Side-chain swaps in a nanobody against RaiA

The surface that the binder covers on RaiA, a bacterial ribosome-associated translation inhibitor, is formed mainly by two helices and the loops beside them. All structures here are computer models, and all effects on binding are predicted from those models rather than measured.

Target sequence: MRITARNFELTETLREYISKRLGHLNRYSDHIIDSEIILIEERGQYKGEMIVKVKGRTIKAETKDNDVLKVVDELKDIVIRELKKYEEKLKDHRR

Starting binder, a 112-residue nanobody: EVQLVESGGGLVQAGGSLRLSCVASGITLDDYAMAWYRQPPGNERDWVATIVGGILFFADSVKGRFTVSRDNAKNTLYLQMNSLEPEDTATYYCWDYDRKIWGQGTLVTVSS

Modelled complex:
Amino acid sequence: MRITARNFELTETLREYISKRLGHLNRYSDHIIDSEIILIEERGQYKGEMIVKVKGRTIKAETKDNDVLKVVDELKDIVIRELKKYEEKLKDHRR
Amino acid sequence: EVQLVESGGGLVQAGGSLRLSCVASGITLDDYAMAWYRQPPGNERDWVATIVGGILFFADSVKGRFTVSRDNAKNTLYLQMNSLEPEDTATYYCWDYDRKIWGQGTLVTVSS
Repeated sequence: MRITARNFELTETLREYISKRLGHLNRYSDHIIDSEIILIEERGQYKGEMIVKVKGRTIKAETKDNDVLKVVDELKDIVIRELKKYEEKLKDHRR
Repeated sequence: EVQLVESGGGLVQAGGSLRLSCVASGITLDDYAMAWYRQPPGNERDWVATIVGGILFFADSVKGRFTVSRDNAKNTLYLQMNSLEPEDTATYYCWDYDRKIWGQGTLVTVSS
């Protein structure tokens, strides 16, 4: 997964920790084509966007908080929920 | 059982200092991300500080006044609070990001 940081330093240690925390989204779907997270610092707040391209659609999530790791966790939770919904719809069409 | 227990809170005059402790049991704090949060009376929990892999993040309202440290031998996270202001009055909590557990909280009251 690509990680982009704007207006703050993304050290290698922080990048590695965020990557570890995001984990592997392919546990929730085999249809993932591309994924990225963009973190932007603005006046003591972190805005996060997470974009996951799957077969046939794009899942987008965004949130903000002054705790950057809370932003990462909230984005992950939203995307996982949306991936599960996507996979359930695929199952229903296969029935 | 995994627990986080905060201590060191109390009544302090403005301009004073306190050191809070968060002792972990049932887990080891090494290399995990931890935070301090606080809940002012009648308000929601606000983020104060985060430590991850030796990197520290602070809320703007506490920068330069607060610092965070870890003593792995004692399995303890510290919040050193200096130049305290009445607006710092809150119940302070430690948070483990990986295990998603809160401590019980310790009350800090800063008087004028």

Residues are numbered sequentially along each chain, not by an antibody scheme. Swaps are always in the binder. Each design is made from and compared with the baseline, the best design up to that point, which changes only where stated.

The first design combines V52L in CDR2, where valine rests against target Y17, with F58Y, at a position with no lasting target contact. Together the swaps are predicted to improve binding, and both enter the baseline. L52 reaches target T13, L14, Y17 and L69, while Y58 stays clear. Elsewhere, binder K100 gains a salt bridge to target D77, binder I55 and F57 leave target L14, and binder D98 loses its hydrogen bond to target Y17. The longer leucine plausibly fills a nonpolar patch, though its effect is not isolated.

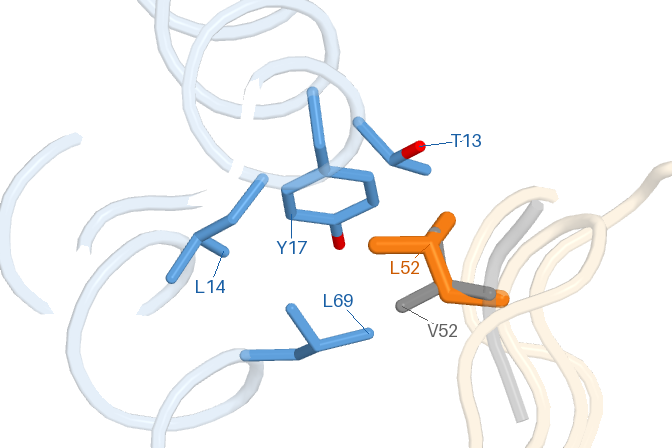
V52L beside target T13, L14, Y17 and L69, with the old side chain gray, the new one orange and the target's residues blue. Only one of the repeated predictions is pictured each time, with dashes for its possible hydrogen bonds; the description keeps to bonds found in a majority of the models.

A33W replaces a CDR1 alanine that grazes target Y17 and L69, and I55V a CDR2 isoleucine lying against target T13. The variant is predicted to have much lower affinity. W33 contacts target Y17, K20 and R21, and V55 stays on T13. The indole may be too bulky here despite its added contacts, but the two swaps cannot be separated.

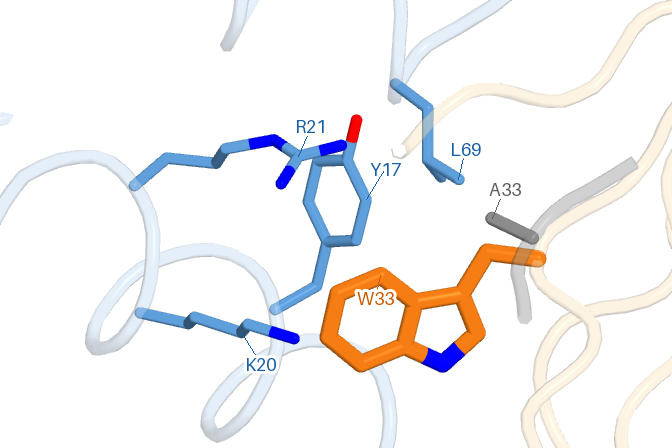
A33W with target Y17, K20, R21 and L69.

T50E alters a CDR2 threonine touching target L69, while D98S alters a CDR3 aspartate that forms a salt bridge with target R21. Our calculations indicate that the pair strongly disfavors complex formation. No reliable binding arrangement emerges. Placing an acid near target D67 and L69 could be costly, as could losing the aspartate's charge.

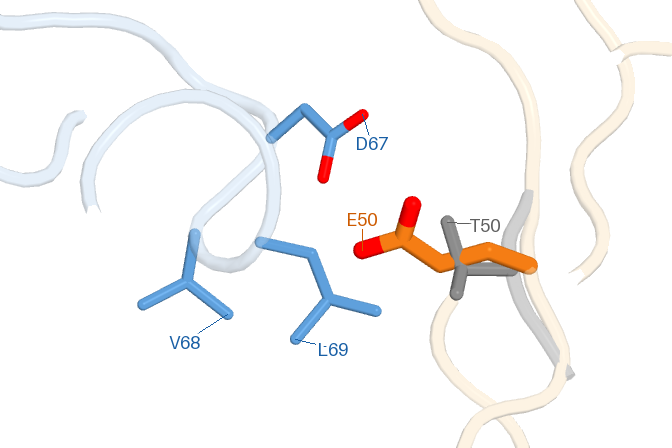
T50E laid onto the earlier design's pose, with target D67, V68 and L69.

T28D and D31G change two CDR1 residues with no persistent target contact. Carrying both, the binder is expected to bind like the baseline. The new residues also stay off the target, which probably explains the tolerance.

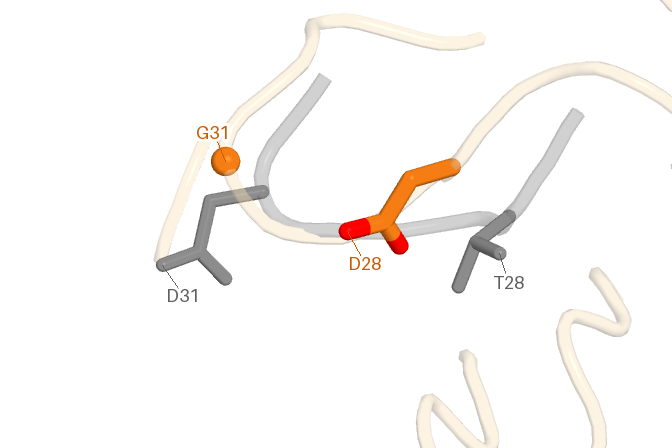
T28D and D31G, with no target residue close enough to draw.

L29I changes another CDR1 residue that lies away from the interface. In the model, it does not move binding. The isoleucine, similar in size and chemistry, makes no steady contact either.

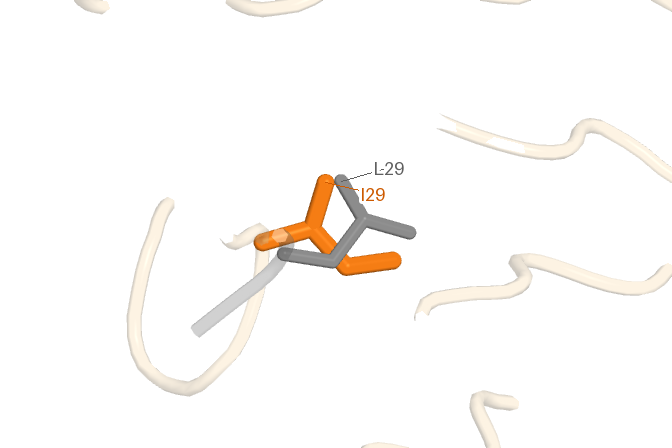
L29I, with no target residue in drawing range.

T50K puts lysine in place of the threonine against target L69. This variant is predicted to bind far less tightly than the baseline. K50 keeps that contact and forms a salt bridge with target D67; binder Y32 reaches target K20, and binder D46 hydrogen-bonds to target N66. However, binder L52 loses target L14, suggesting that the long side chain disturbs the neighboring fit.

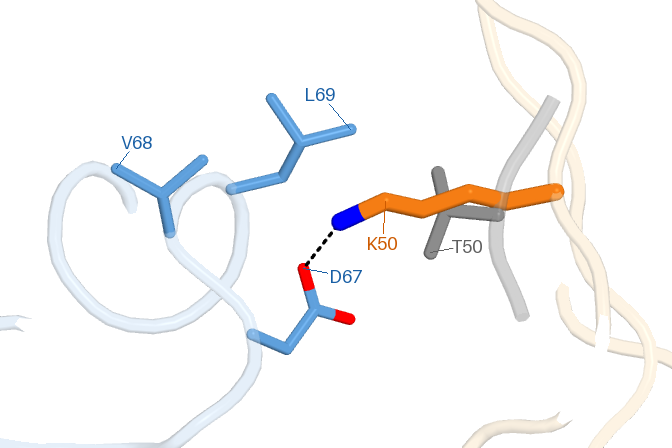
T50K with target D67, V68 and L69.

Consider F57Y, at a CDR2 phenylalanine resting on target V68. The swap is predicted to improve binding and joins the baseline. Y57 retains the V68 contact and adds none, so the contacts do not explain the gain. Its hydroxyl may simply suit a partly exposed position.

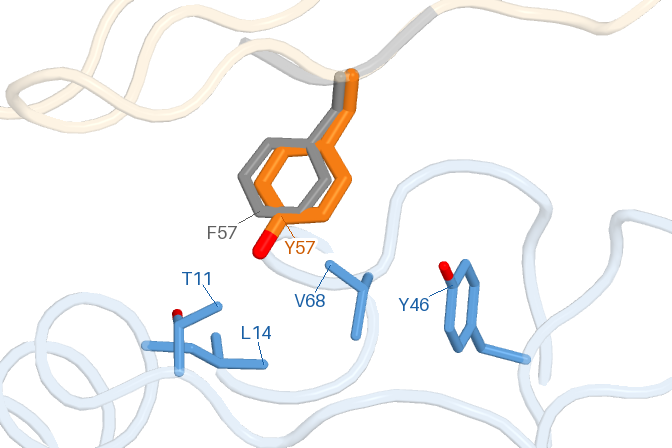
F57Y with target T11, L14, Y46 and V68.

T50L and Y57I place aliphatic side chains where the binder touches target L69 and V68, respectively. The modelled affinity falls sharply, and the complex cannot be placed with confidence. Leucine may crowd position 50 even without a charge, although loss of the ring at 57 could also contribute.

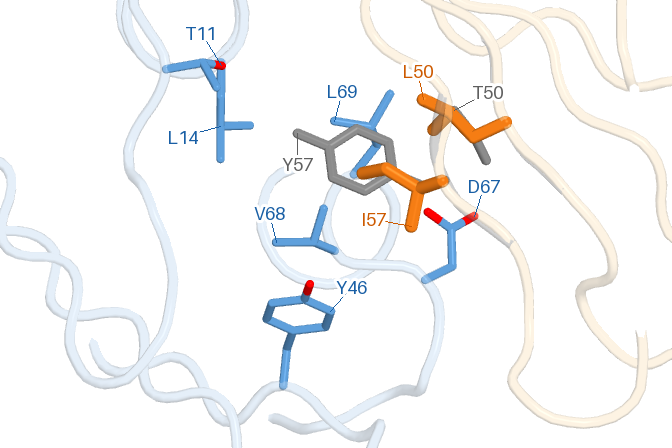
Y57I and T50L laid onto the earlier design's pose, with target residues including D67, V68 and L69.

L52T shortens the leucine spanning target T13, L14, Y17 and L69, and G53S replaces a CDR2 glycine that only brushes T13. By our calculations, the combination strongly disfavors the complex. T52 keeps only Y17, and S53 makes no steady contact. Binder T50 leaves target L69, while binder I55 gains target L14 and binder D46 hydrogen-bonds to target N66. Threonine seems too small and polar for the patch, though the serine may share the cost.

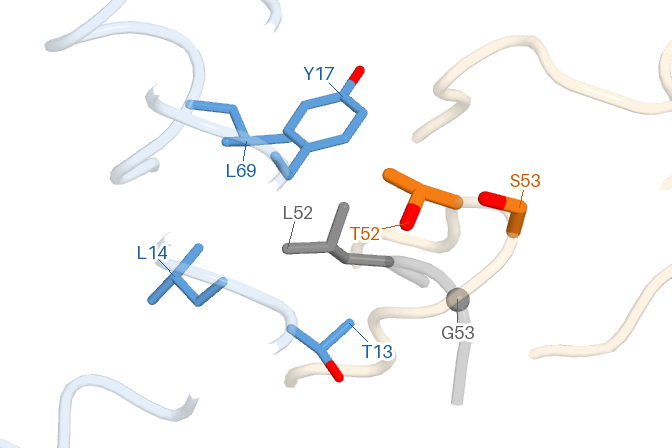
L52T and G53S with target T13, L14, Y17 and L69.

Y32R changes a CDR1 tyrosine with no lasting contact, and L52K changes the same broadly packed leucine. With these swaps, the binder is predicted to bind much worse than the baseline. R32 stays off the target, K52 touches only target T13, and binder K100 comes near the like-charged target K76. A charge at 52 probably suits this nonpolar surface poorly, but it is not tested alone.

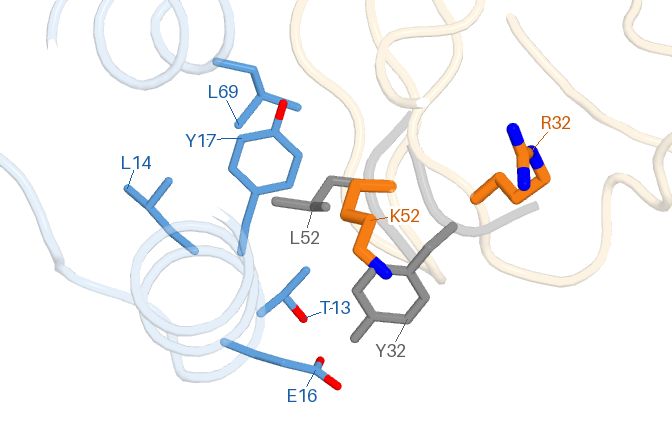
L52K and Y32R with target T13, L14, E16, Y17 and L69.

I55F replaces the isoleucine now lying on target T11 and T13, while D98G removes the carboxylate paired with target R21. The computed effect is impaired binding. F55 covers the same threonines, G98 scarcely reaches R21, and binder Y57 loses target V68. Either the missing salt bridge or the bulkier ring could be responsible.

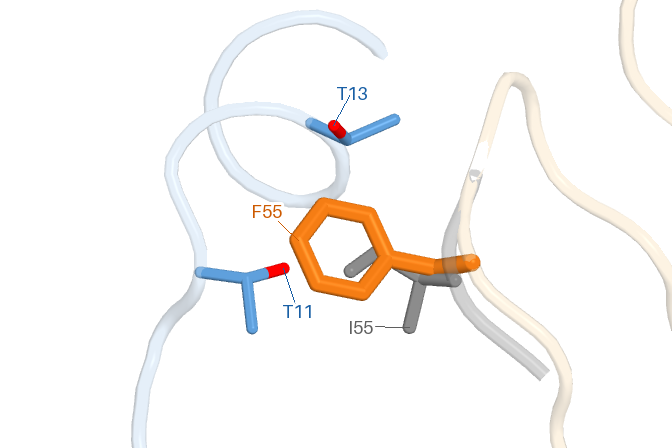
I55F with target T11 and T13.

G53A adds a methyl group to the glycine skimming target T13, and Y57R replaces the tyrosine on target V68. This variant is expected to bind far more weakly than the baseline. A53 remains marginal to T13. R57 keeps V68 and hydrogen-bonds to target Y46, but binder L52 loses target L14. Either swap might unsettle CDR2, since glycine allows backbone shapes that other residues resist.

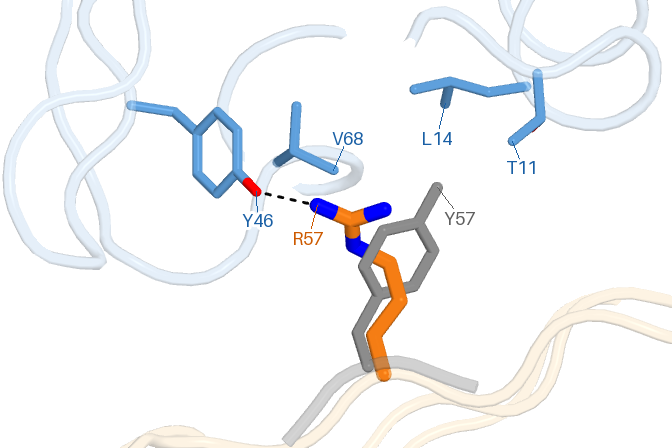
Y57R with target T11, L14, Y46 and V68.

Consider L52W and I55K, at the leucine covering target T13, L14, Y17 and L69 and the isoleucine on T11 and T13. Predicted binding worsens greatly. W52 hydrogen-bonds to the T13 backbone and touches T13, Y17 and L69 but misses L14, while K55 keeps only T13. Binder A33 loses target Y17, binder Y57 loses target V68, and binder Y97 loses its backbone hydrogen bond with target R21. Such scattered losses suggest that one or both swaps wedge the surfaces apart.

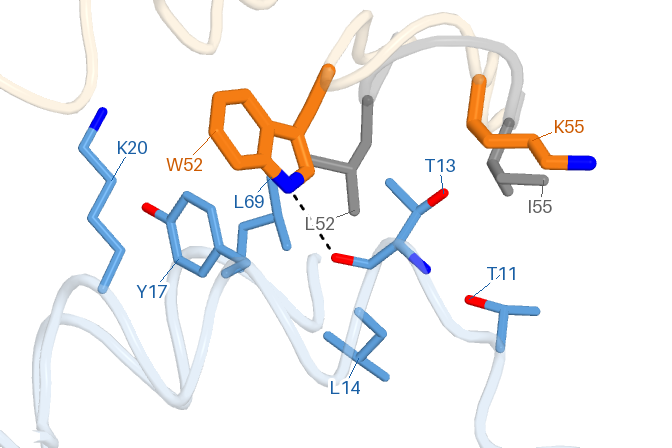
L52W and I55K with target T11, T13, L14, Y17, K20 and L69.

I55T and Y57S put small hydroxyl-bearing residues in place of those touching target T11 and T13, and target V68, respectively. The variant is predicted to preserve affinity. T55 hydrogen-bonds to T13, while S57 makes no lasting contact. A gain at one position may offset a loss at the other.

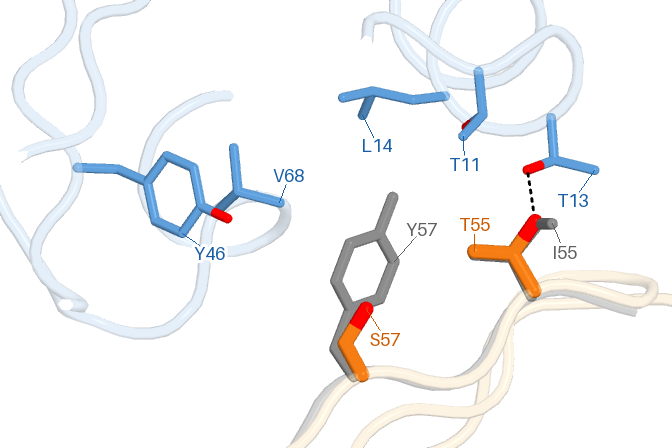
I55T and Y57S with target T11, T13, L14, Y46 and V68.

T28D, away from the target, is next paired with A33P, at the alanine now resting on target Y17. Our calculations indicate that the pair is neutral toward complex formation. D28 stays clear and P33 keeps the Y17 contact, so a compact proline apparently fits here.

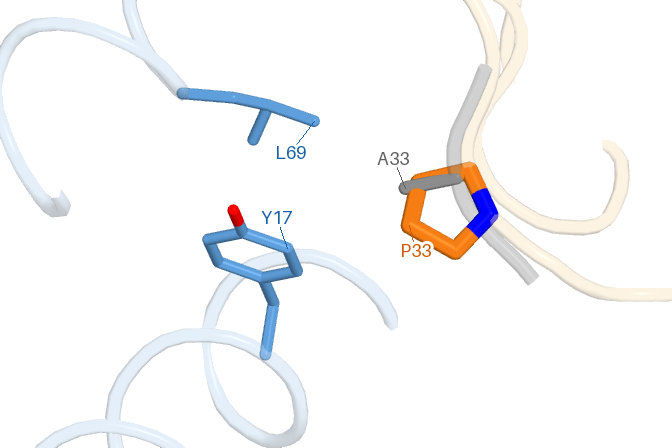
A33P with target Y17 and L69.

T50R introduces arginine at the threonine beside target L69. Carrying it, the binder is expected to bind far worse than the baseline. R50 touches L69 and forms a salt bridge with target D67, and binder D46 hydrogen-bonds to target N66. Yet binder L52 loses target L14, and binder Y57 loses target V68. Every replacement tried at 50 is larger than threonine, so crowding is a plausible common cause.

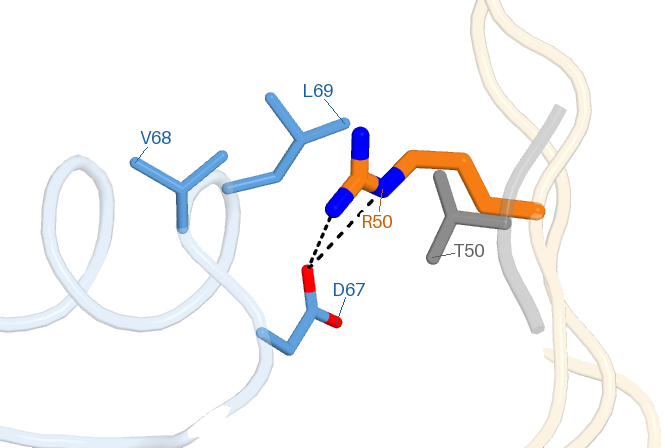
T50R with target D67, V68 and L69.

L29I, at the leucine with no steady contact, is tried again on the present baseline. The computed binding is essentially unchanged. As before, the isoleucine does not engage the target.

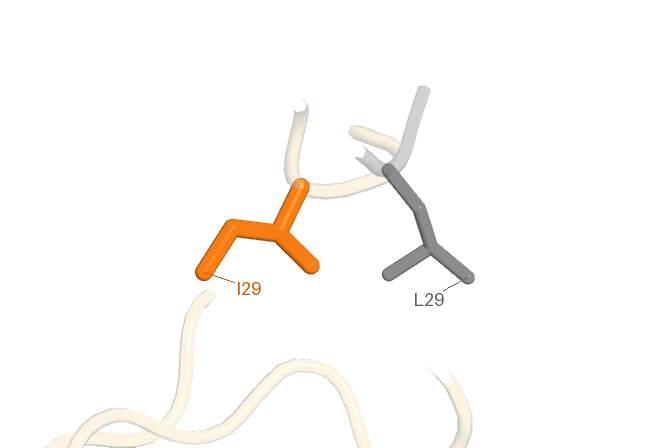
L29I, with no target residue near enough to show.

A33P, at the alanine on target Y17, is combined with I55T, at the isoleucine on target T11 and T13. The variant is predicted to bind more tightly than the baseline, and both swaps are kept. P33 stays against Y17, while T55 hydrogen-bonds to both target threonines. Matching hydroxyl to hydroxyl offers a plausible explanation, but each swap was neutral in another pairing and neither is tested alone.

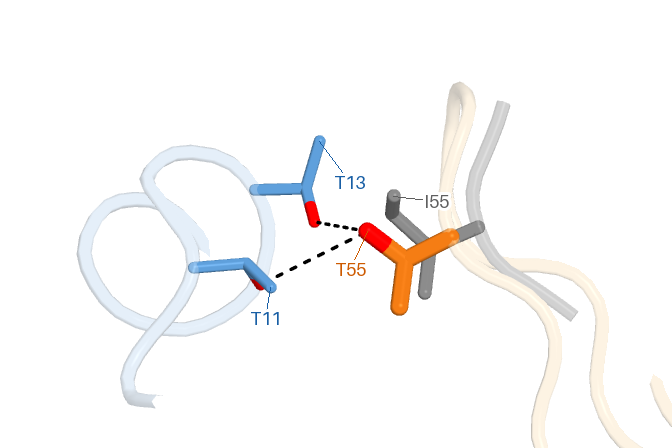
I55T with target T11 and T13.

This design is the best overall. It carries A33P, V52L, I55T, F57Y and F58Y, has a confidently modelled interface, and is predicted to bind far better than the starting nanobody.

Final sequence: EVQLVESGGGLVQAGGSLRLSCVASGITLDDYPMAWYRQPPGNERDWVATILGGTLYYADSVKGRFTVSRDNAKNTLYLQMNSLEPEDTATYYCWDYDRKIWGQGTLVTVSS

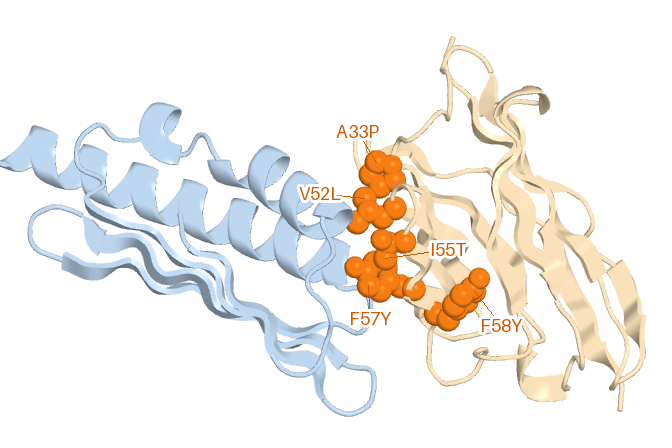
The final complex, with the target pale blue, the binder pale orange and side chains that differ from the start as orange spheres.

Against this target, the predictions favor a close-fitting nonpolar center with polar partners around it. In the binder, they favor a mid-sized aliphatic residue at 52, spanning target T13, L14, Y17 and L69. Beside it belong compact residues: threonine at 50 against target L69, and alanine or proline at 33 against target Y17. Threonine at 55 complements target T11 and T13, and tyrosine at 57 is preferred to phenylalanine over target V68. An acid at 98 pairs with target K20 and R21 in the final model.

Binder Y37, W47 and Y97 also carry the interface, although none is varied. Y37 and Y97 hydrogen-bond to target D67, W47 lies against target N66 and D67, and Y97 additionally contacts target Y17, R21 and L69.

The predictions argue most directly against long basic side chains at binder position 50, even when they form a salt bridge. On the weaker evidence of paired swaps, they also disfavor tryptophan at 33, polar, charged or oversized residues at 52, and replacing G53 or D98. The swaps tried at 28, 29 and 31 offer no predicted gain.